# Minibinder design against a Lacticaseibacillus hydrocarbon binding protein

The target is a hydrocarbon binding protein from Lacticaseibacillus.

Target sequence: MAEPQYTELMNADTNTPFFGQLMLRDVVLPDLLGQQSGSISYFAGRDLAMRLPVADDQIPALFTALGLGTLAQDKMKLKLRTYTLSGTTVTTRIKNFKTADFQLEAGLLAQLIQQKLGMTAEATSEIHGTNVLLTVGIDPSEEQPLL

Starting binder sequence: SELEELIREAEQELAEADAAGSTEEDDVWDRDVLRVALRRAQKSVDVEQATKMLRVYVKNYKAAQ

In silico complex, binder last:
């Protein structure tokens, strides 16, 4: 269930050290999660979307607010959407952490789309140079709860 | 298992597409999307999630052919 305080926190103007975010995301969490880090992060991203529902045109702003990077929509088809994730956070993670993955971002994006369309959506992530390609496959024949 | 069957289907579709050798932009794009999904499924330790994901991508690829 979405909690109103998350919306207020998202809009709060606070400074957060970049180093601390990197250490939590790319050192602490992978160390705790082990070999299942990618799978667990994917589900965590999907759960986060259920706590922070936004309309399609607000998804890039949510990514910015969460410190995940700059999200741009590339291609949109009935069954497939692609996005490019870029920016200093993304580049820094790719360059400095060989184990960096973007499964949290994939899960977040997949669930945001799934819960607005009411159709099954599943996402993949792939590092392309200093950017990330996020792809969302949609199955219109499989219904899902709206949020 | 369903995952093993989906992996085999994806491998077969990609092998056929590679043999056809189309350089059409949409065909290249469709192959690339399926190839990424296949790699993610093969690396996954979560069989149930890999199955759910690959099912969507194989279904969509075959429908676009």
């Amino acid at each position: 269930m979405a909690e109103p305080q998350y919306t207020e926190l998202m809009n709060a103007d606070t400074n957060t050290p970049f180093f601390g975010q990197l250490m939590l995301r790319d050192v602490v969490l992978p160390d705790l999660l082990g070999q299942q880090s990618g799978s667990i992060s994917y589900f965590a991203g999907r759960d986060l979307a259920m706590r922070l529902p936004v309309a399609d045109d607000q998804i890039p702003a949510l990514f910015t607010a969460l410190g995940l990077g700059t999200l741009a929509q590339d291609k949109m088809k009935l069954k497939l959407r692609t996005y490019t994730l870029s920016g200093t956070t993304v580049t820094t993670r790719i360059k400095n952490f060989k184990t960096a993955d973007f499964q949290l971002e994939a899960g977040l994006l997949a669930q945001l789309i799934q819960q607005k369309l009411g159709m099954t959506a599943e996402a993949t992530s792939e590092i392309h140079g200093t950017n990330v390609l996020l792809t969302v496959g949609i199955d219109p024949s499989e219904e899902q709860p709206l949020l | 298992s369903e995952l093993e069957e989906l992996i085999r289907e994806a491998e077969q579709e990609l092998a056929e597409a590679d043999a056809a050798g189309s350089t059409e932009e949409d065909d290249v794009w469709d192959r690339d999307v399926l190839r990424v999904a296949l790699r993610r499924a093969q690396k996954s330790v979560d069989v149930e999630q890999a199955t759910k994901m690959l099912r969507v991508y194989v279904k969509n690829y075959k429908a676009a052919q």

All structures and effects on binding described here are computed, and none has been measured in an experiment.

1. What happens when the binder takes R40Q in helix 2 and N60V in helix 3? The pair is predicted to strengthen binding and becomes the reference, the best design so far, on which the next step builds. Q40 still lies against target T124 but loses arginine's hydrogen bond to target Q103. V60 gives up hydrogen bonding to the backbone of target K79 and I138 and rests on K79 and L80, while binder A63 also reaches K79. The added nonpolar contact may outweigh the lost bonds, though neither mutation is tested alone.

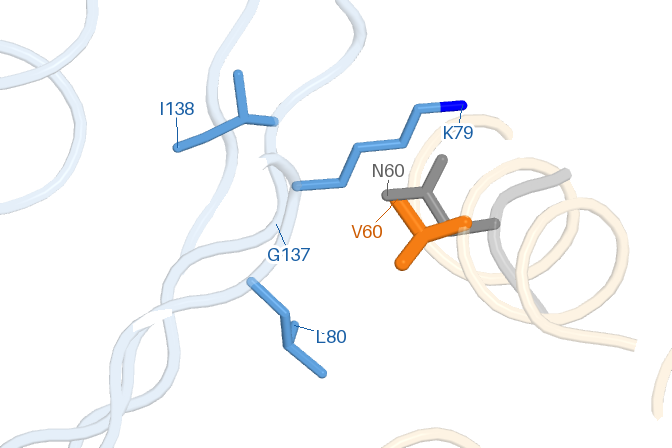
N60V, with the old side chain in gray, the new one in orange, and target K79, L80, G137 and I138 in blue. These views use one predicted model apiece and draw its polar contacts as dashes; a bond that most other predictions lack is treated as absent in the text.

2. How does the binder fare with D26S in helix 2 and Y57E in helix 3? It is expected to be a much weaker binder, and the reference stands. The variant cannot be placed reliably on the target. In the reference, D26 forms a salt bridge with target K75, and Y57 covers target E122, T124, T135 and G137 while hydrogen bonding to the strand backbone. Glutamate would replace that ring with a negative charge near E122, a plausible reason for the decline.

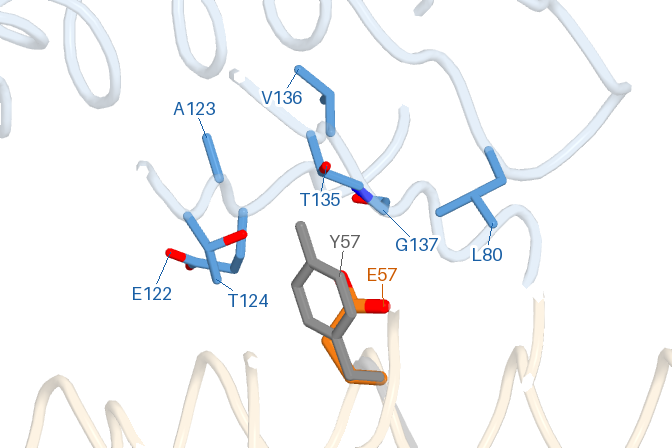
Y57E, laid onto the earlier design's pose, among target residues including E122, T124, T135 and G137.

3. What do R39V in helix 2 and K52M in helix 3 do? They are predicted to be tolerated, with no clear gain, and are not kept. V39 loses arginine's salt bridge to target E126, and M52 only grazes target E122, as lysine does. Elsewhere, binder D46 gains a hydrogen bond to target S39, and binder V60 meets target G137. The salt bridge seems either dispensable or offset by these additions.

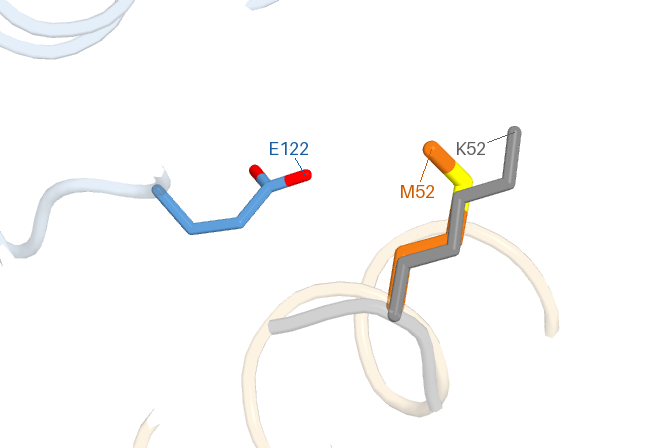
K52M beside target E122.

4. Does V45R, in the loop between helices 2 and 3, make a difference? Binding is expected to stay about the same, so the reference keeps valine. The side chain trades contact with target Q36 for packing and a hydrogen bond with Q35, and binder A63 loses touch with target K79. This polar target loop appears to accept quite different neighbors.

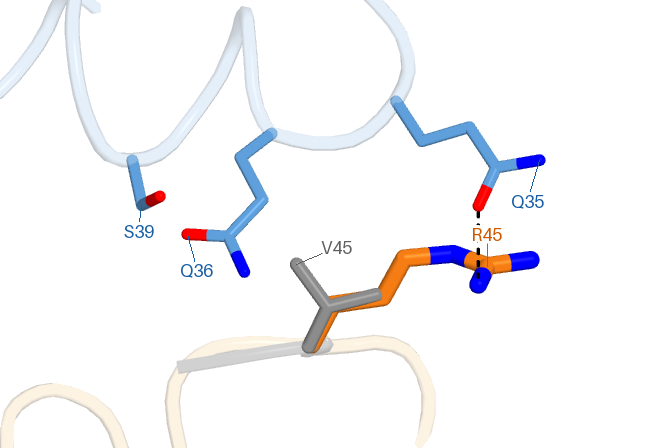
V45R near target Q35, Q36 and S39.

5. What follows from V36H in helix 2 with M53Y in helix 3? The combination is predicted to be highly damaging and is dropped. No dependable model of the complex emerges. In the reference, V36 sits against target E126, and M53 lies across target E122 and T124. Rigid rings may fit these strand residues poorly compared with a compact valine and a flexible methionine, but either mutation could be responsible.

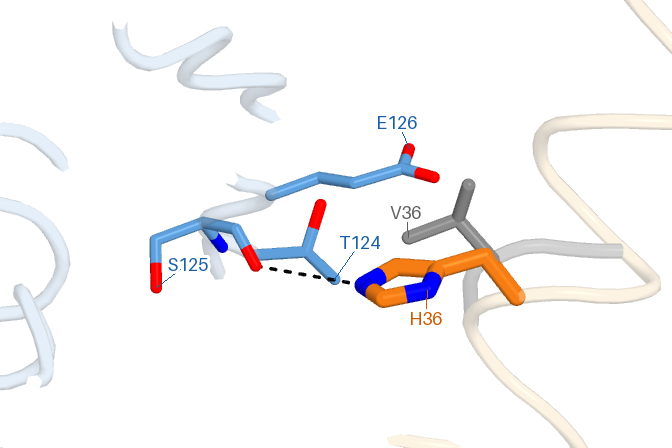
V36H next to target T124, S125 and E126.

6. How do V33I in helix 2 and D46Y in the loop affect binding? They are predicted to weaken it greatly, and neither is retained. I33 touches target L80 and T135 just as valine does, and Y46 keeps target S39 while adding F43. Only the contact between binder A63 and target K79 disappears. The contacts do not explain so large a decline, although both side chains grow and crowding is possible.

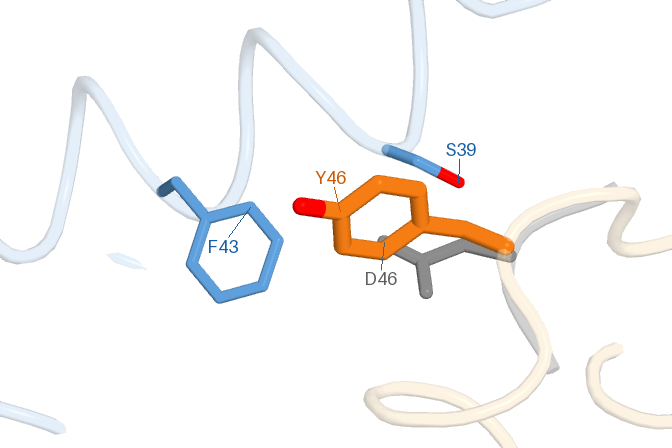
D46Y alongside target S39 and F43.

7. What if helix 2 carries E25V and Q40R? This is expected to hurt binding badly, and the reference is unchanged. V25 loses glutamate's marginal contact with target K75. R40 regains its hydrogen bond to target Q103 but leaves T124, and binder D46 gains a hydrogen bond to target S39. Removing a negative charge near K75 or the packing on T124 may be costly. As in step 1, the design with Q40 comes out ahead, but a second mutation again clouds the cause.

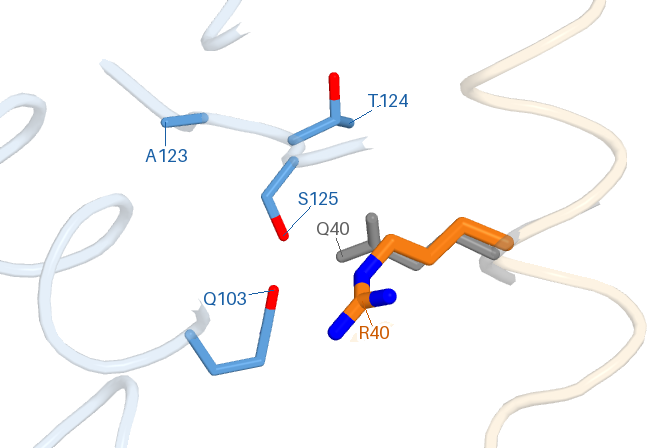
Q40R with target Q103, A123, T124 and S125.

8. What is the effect of V36I alone, in helix 2? It is predicted to be advantageous, and this variant becomes the reference. Isoleucine rests against target E126, as valine does, so the partner stays the same. Its extra carbon probably fills the space beside that strand more fully. Even a charged residue such as glutamate has a nonpolar stretch against which an aliphatic side chain can settle.

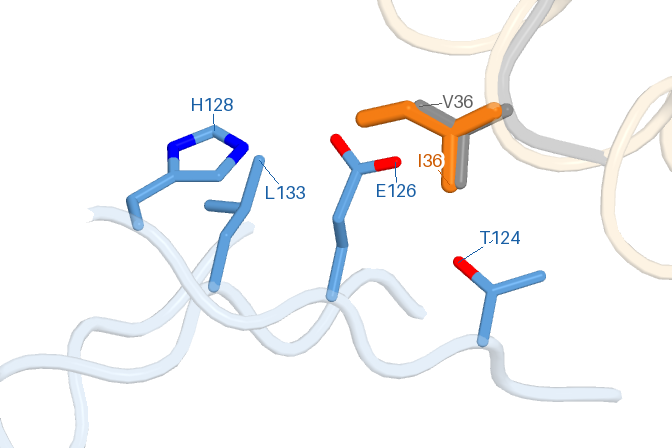
V36I among target T124, E126, H128 and L133.

9. How does the design respond to E5R in helix 1? The mutation is predicted to be tolerated but brings no clear benefit, and it is left out. Neither glutamate nor arginine makes lasting contact with the target here, which probably explains why even a reversal of charge matters so little.

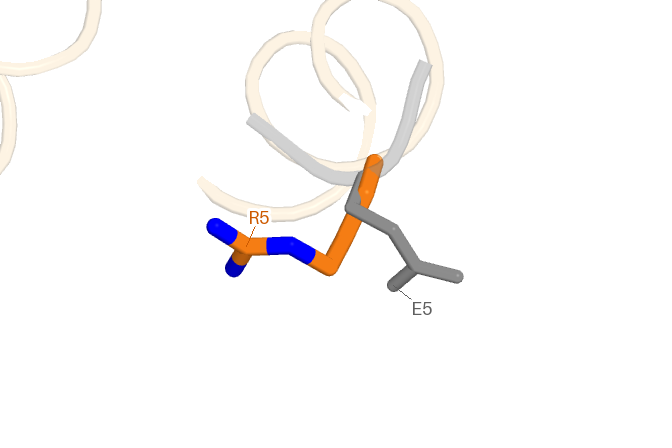
E5R, with no target residue close enough to be drawn.

10. What comes of V33N and A37L, a turn apart in helix 2? Together they are predicted to weaken binding sharply and are discarded. The variant's position on the target is uncertain. In the reference, V33 contacts target L80 and T135, while A37 just brushes target T124. Asparagine would put a polar amide against the nonpolar L80, and leucine may need more room than position 37 offers.

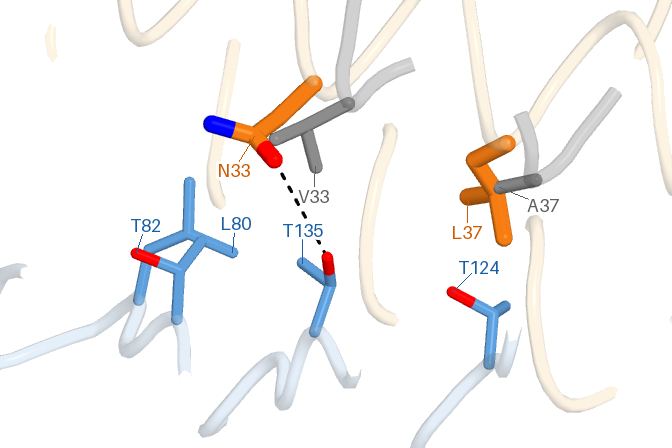
V33N and A37L near target L80, T82, T124 and T135.

11. What does I36T do in helix 2? It is expected to hurt binding, so isoleucine stays. Threonine still touches target E126 and even adds a hydrogen bond to it, while binder K59 loses its packing against target D139. The new bond apparently does not repay the lost bulk and contact. Polar groups must shed water to pair up, so an added hydrogen bond need not be a net gain.

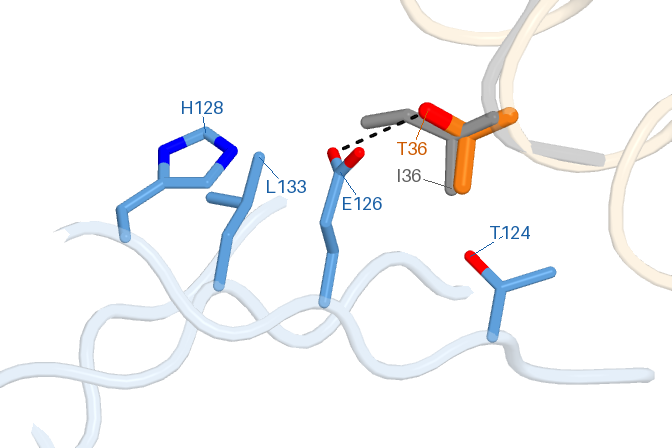
I36T facing target T124, E126, H128 and L133.

12. Where do W29L in helix 2 and V56R in helix 3 leave the design? It is expected to be a far weaker binder and is set aside, with no trustworthy bound arrangement to inspect. The reference lays W29 against target K75 and T82, and V56 against target E122 and G137. Leucine would cover less surface than tryptophan, and arginine may be too large so close to the strands, despite the acidic residues nearby.

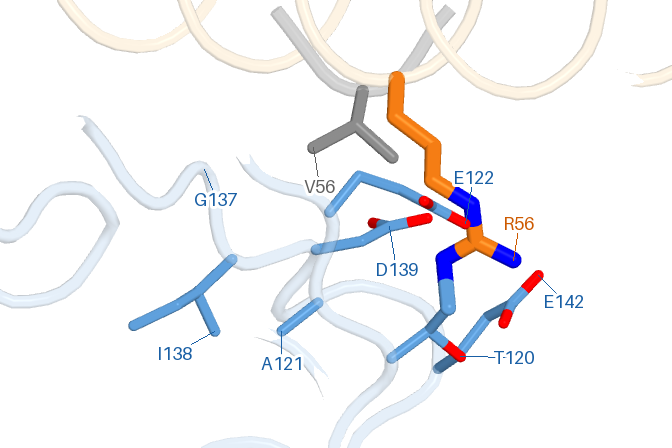
V56R amid target residues including E122, G137 and D139.

13. What results from V33E in helix 2 plus Y57N in helix 3? The pair is predicted to be severely damaging, and the reference holds. The complex is too uncertain for new contacts to be read. In the reference, V33 touches target L80 and shares target T135 with Y57, whose ring extends over G137. A charge and a short amide would probably cover this largely uncharged patch poorly, in line with steps 2 and 10.

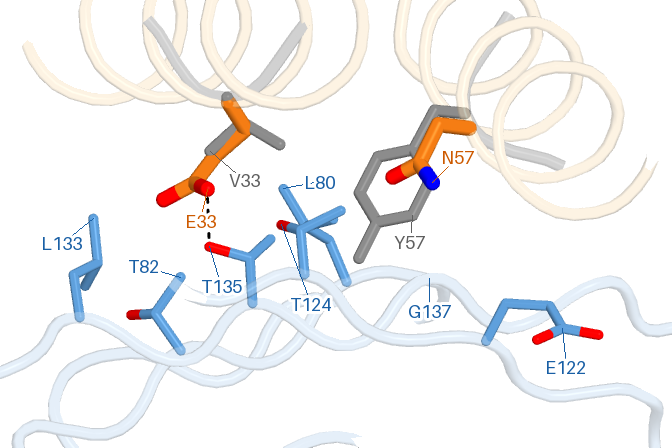
Y57N and V33E with target residues including L80, T124, T135 and G137.

14. How do A37Q in helix 2 and Q49I in helix 3 play out? They are expected to hurt binding greatly and are not adopted. Modeling yields no convincing placement. In the reference, Q49 leans on target Y42 and F43 and hydrogen bonds to target E122, a bond that isoleucine's side chain cannot make. A37, at the edge of contact with target T124, is enlarged as in step 10. Either the lost bond or crowding could account for the result.

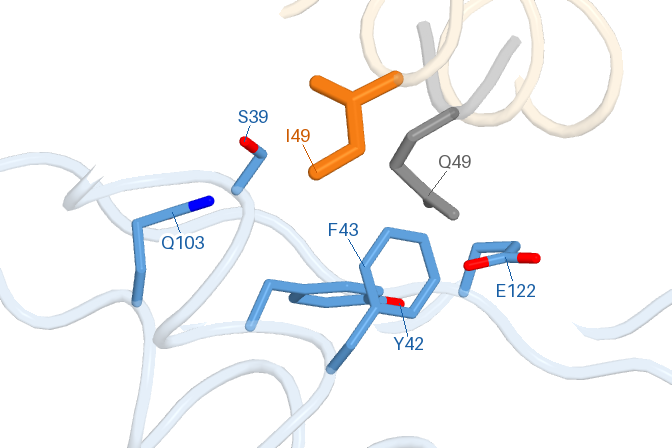
Q49I near target S39, Y42, F43, Q103 and E122.

15. What about I36N in helix 2 with Y57M in helix 3? The pair is predicted to be tolerated, roughly matching the reference without replacing it. N36 stays against target E126 and hydrogen bonds to T124. M57 lacks tyrosine's bonds to the backbone but lies on target A123, T135 and G137. Binder M53 loses contact with target E122, and binder K59 its hydrogen bond to target S141. Nonpolar coverage may thus be enough at position 57, although the two mutations could be offsetting each other.

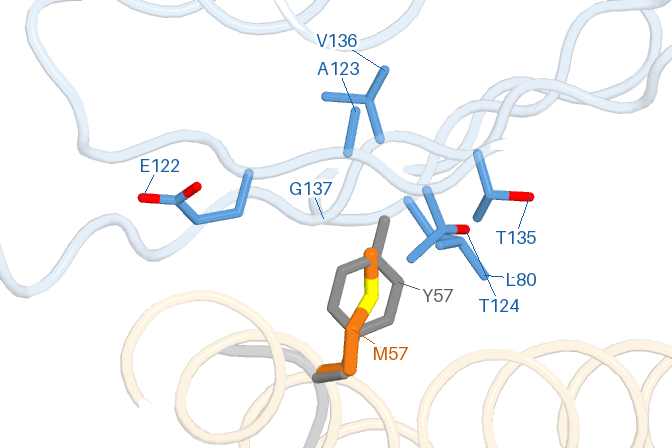
Y57M over target residues including A123, T135 and G137.

16. What happens with W29S in helix 2 and V56H in helix 3? They are predicted to weaken binding drastically and are not carried forward. How this variant would sit on the target is unresolved. Serine offers little of the surface that W29 presents to target K75 and T82, and histidine may not fit where V56 meets target E122 and G137. As in step 12, both positions change together, so their shares of the loss are unknown.

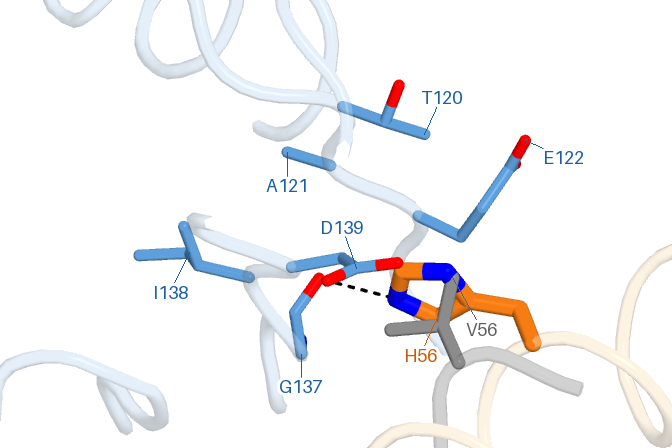
V56H beside target residues including E122, G137 and D139.

17. How does the binder do with V33A in helix 2 and Y57F in helix 3? It is expected to be a stronger binder and becomes the reference. A33 keeps target L80 but lets go of T135. F57 loses tyrosine's hydrogen bonds, yet retains target E122, T124, T135 and G137 and adds L80, A123 and V136. Binder W29 also reaches target R81. The smaller residue at 33 may let a ring without a hydroxyl settle more closely on the strands, though neither mutation can be credited alone.

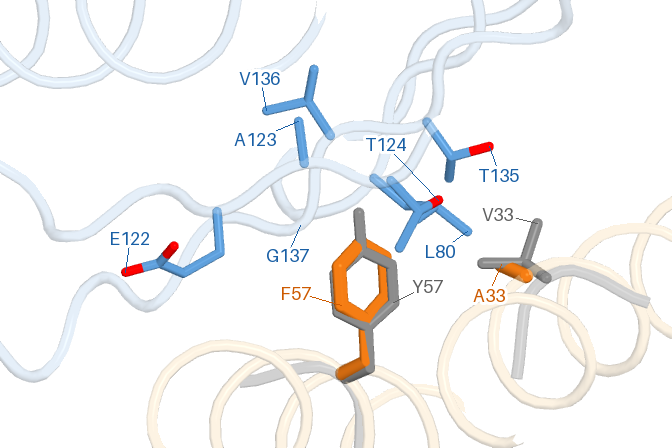
Y57F and V33A against target residues including L80, A123, T135, V136 and G137.

The design from step 17 is the best overall. It carries V33A, V36I, R40Q, Y57F and N60V, and is expected to be a much stronger binder than the starting design, with a confidently modeled interface.

Final binder sequence: SELEELIREAEQELAEADAAGSTEEDDVWDRDALRIALRQAQKSVDVEQATKMLRVFVKVYKAAQ

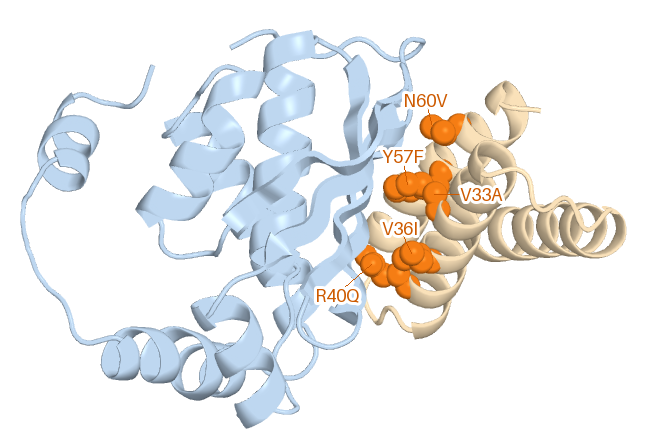
The whole final complex, with the target in pale blue, the binder in pale orange, and side chains that differ from the start as orange spheres.

The predictions favor a binder that covers the target's strands with closely fitting nonpolar side chains from helices 2 and 3. At the center, binder position 57 suits phenylalanine, paired with alanine at 33, over target L80, E122 to T124 and T135 to G137. Tyrosine and methionine at 57 also appear workable. Isoleucine at binder position 36, beside target E126, is preferred to valine or threonine in single mutations, although asparagine is tolerated alongside M57. Binder Q40 and V60 are favored as a pair, the first on target T124 and the second on target K79 and L80.

Around this center, the best design keeps the broad ring of W29 on the target's K75 to T82 segment, a small A37, a flexible M53 and a compact V56. Its Q49 sets an amide among target Y42, F43 and E122. Support for these choices comes only from paired mutations. At the rim, binder E25, D26 and D30 form salt bridges with the target's K75 or K77, as binder K59 does with target D139. Binder positions 5, 39, 45 and 52 accept the substitutions tried.

The predictions argue against acidic or small polar residues at 33 and 57, and against combinations that shrink 29 while enlarging 56, add bulk at 37, or put rings at both 36 and 53. They also disfavor V33I with D46Y, and E25V with Q40R. On this surface, they tend to reward snug packing more than extra hydrogen bonds.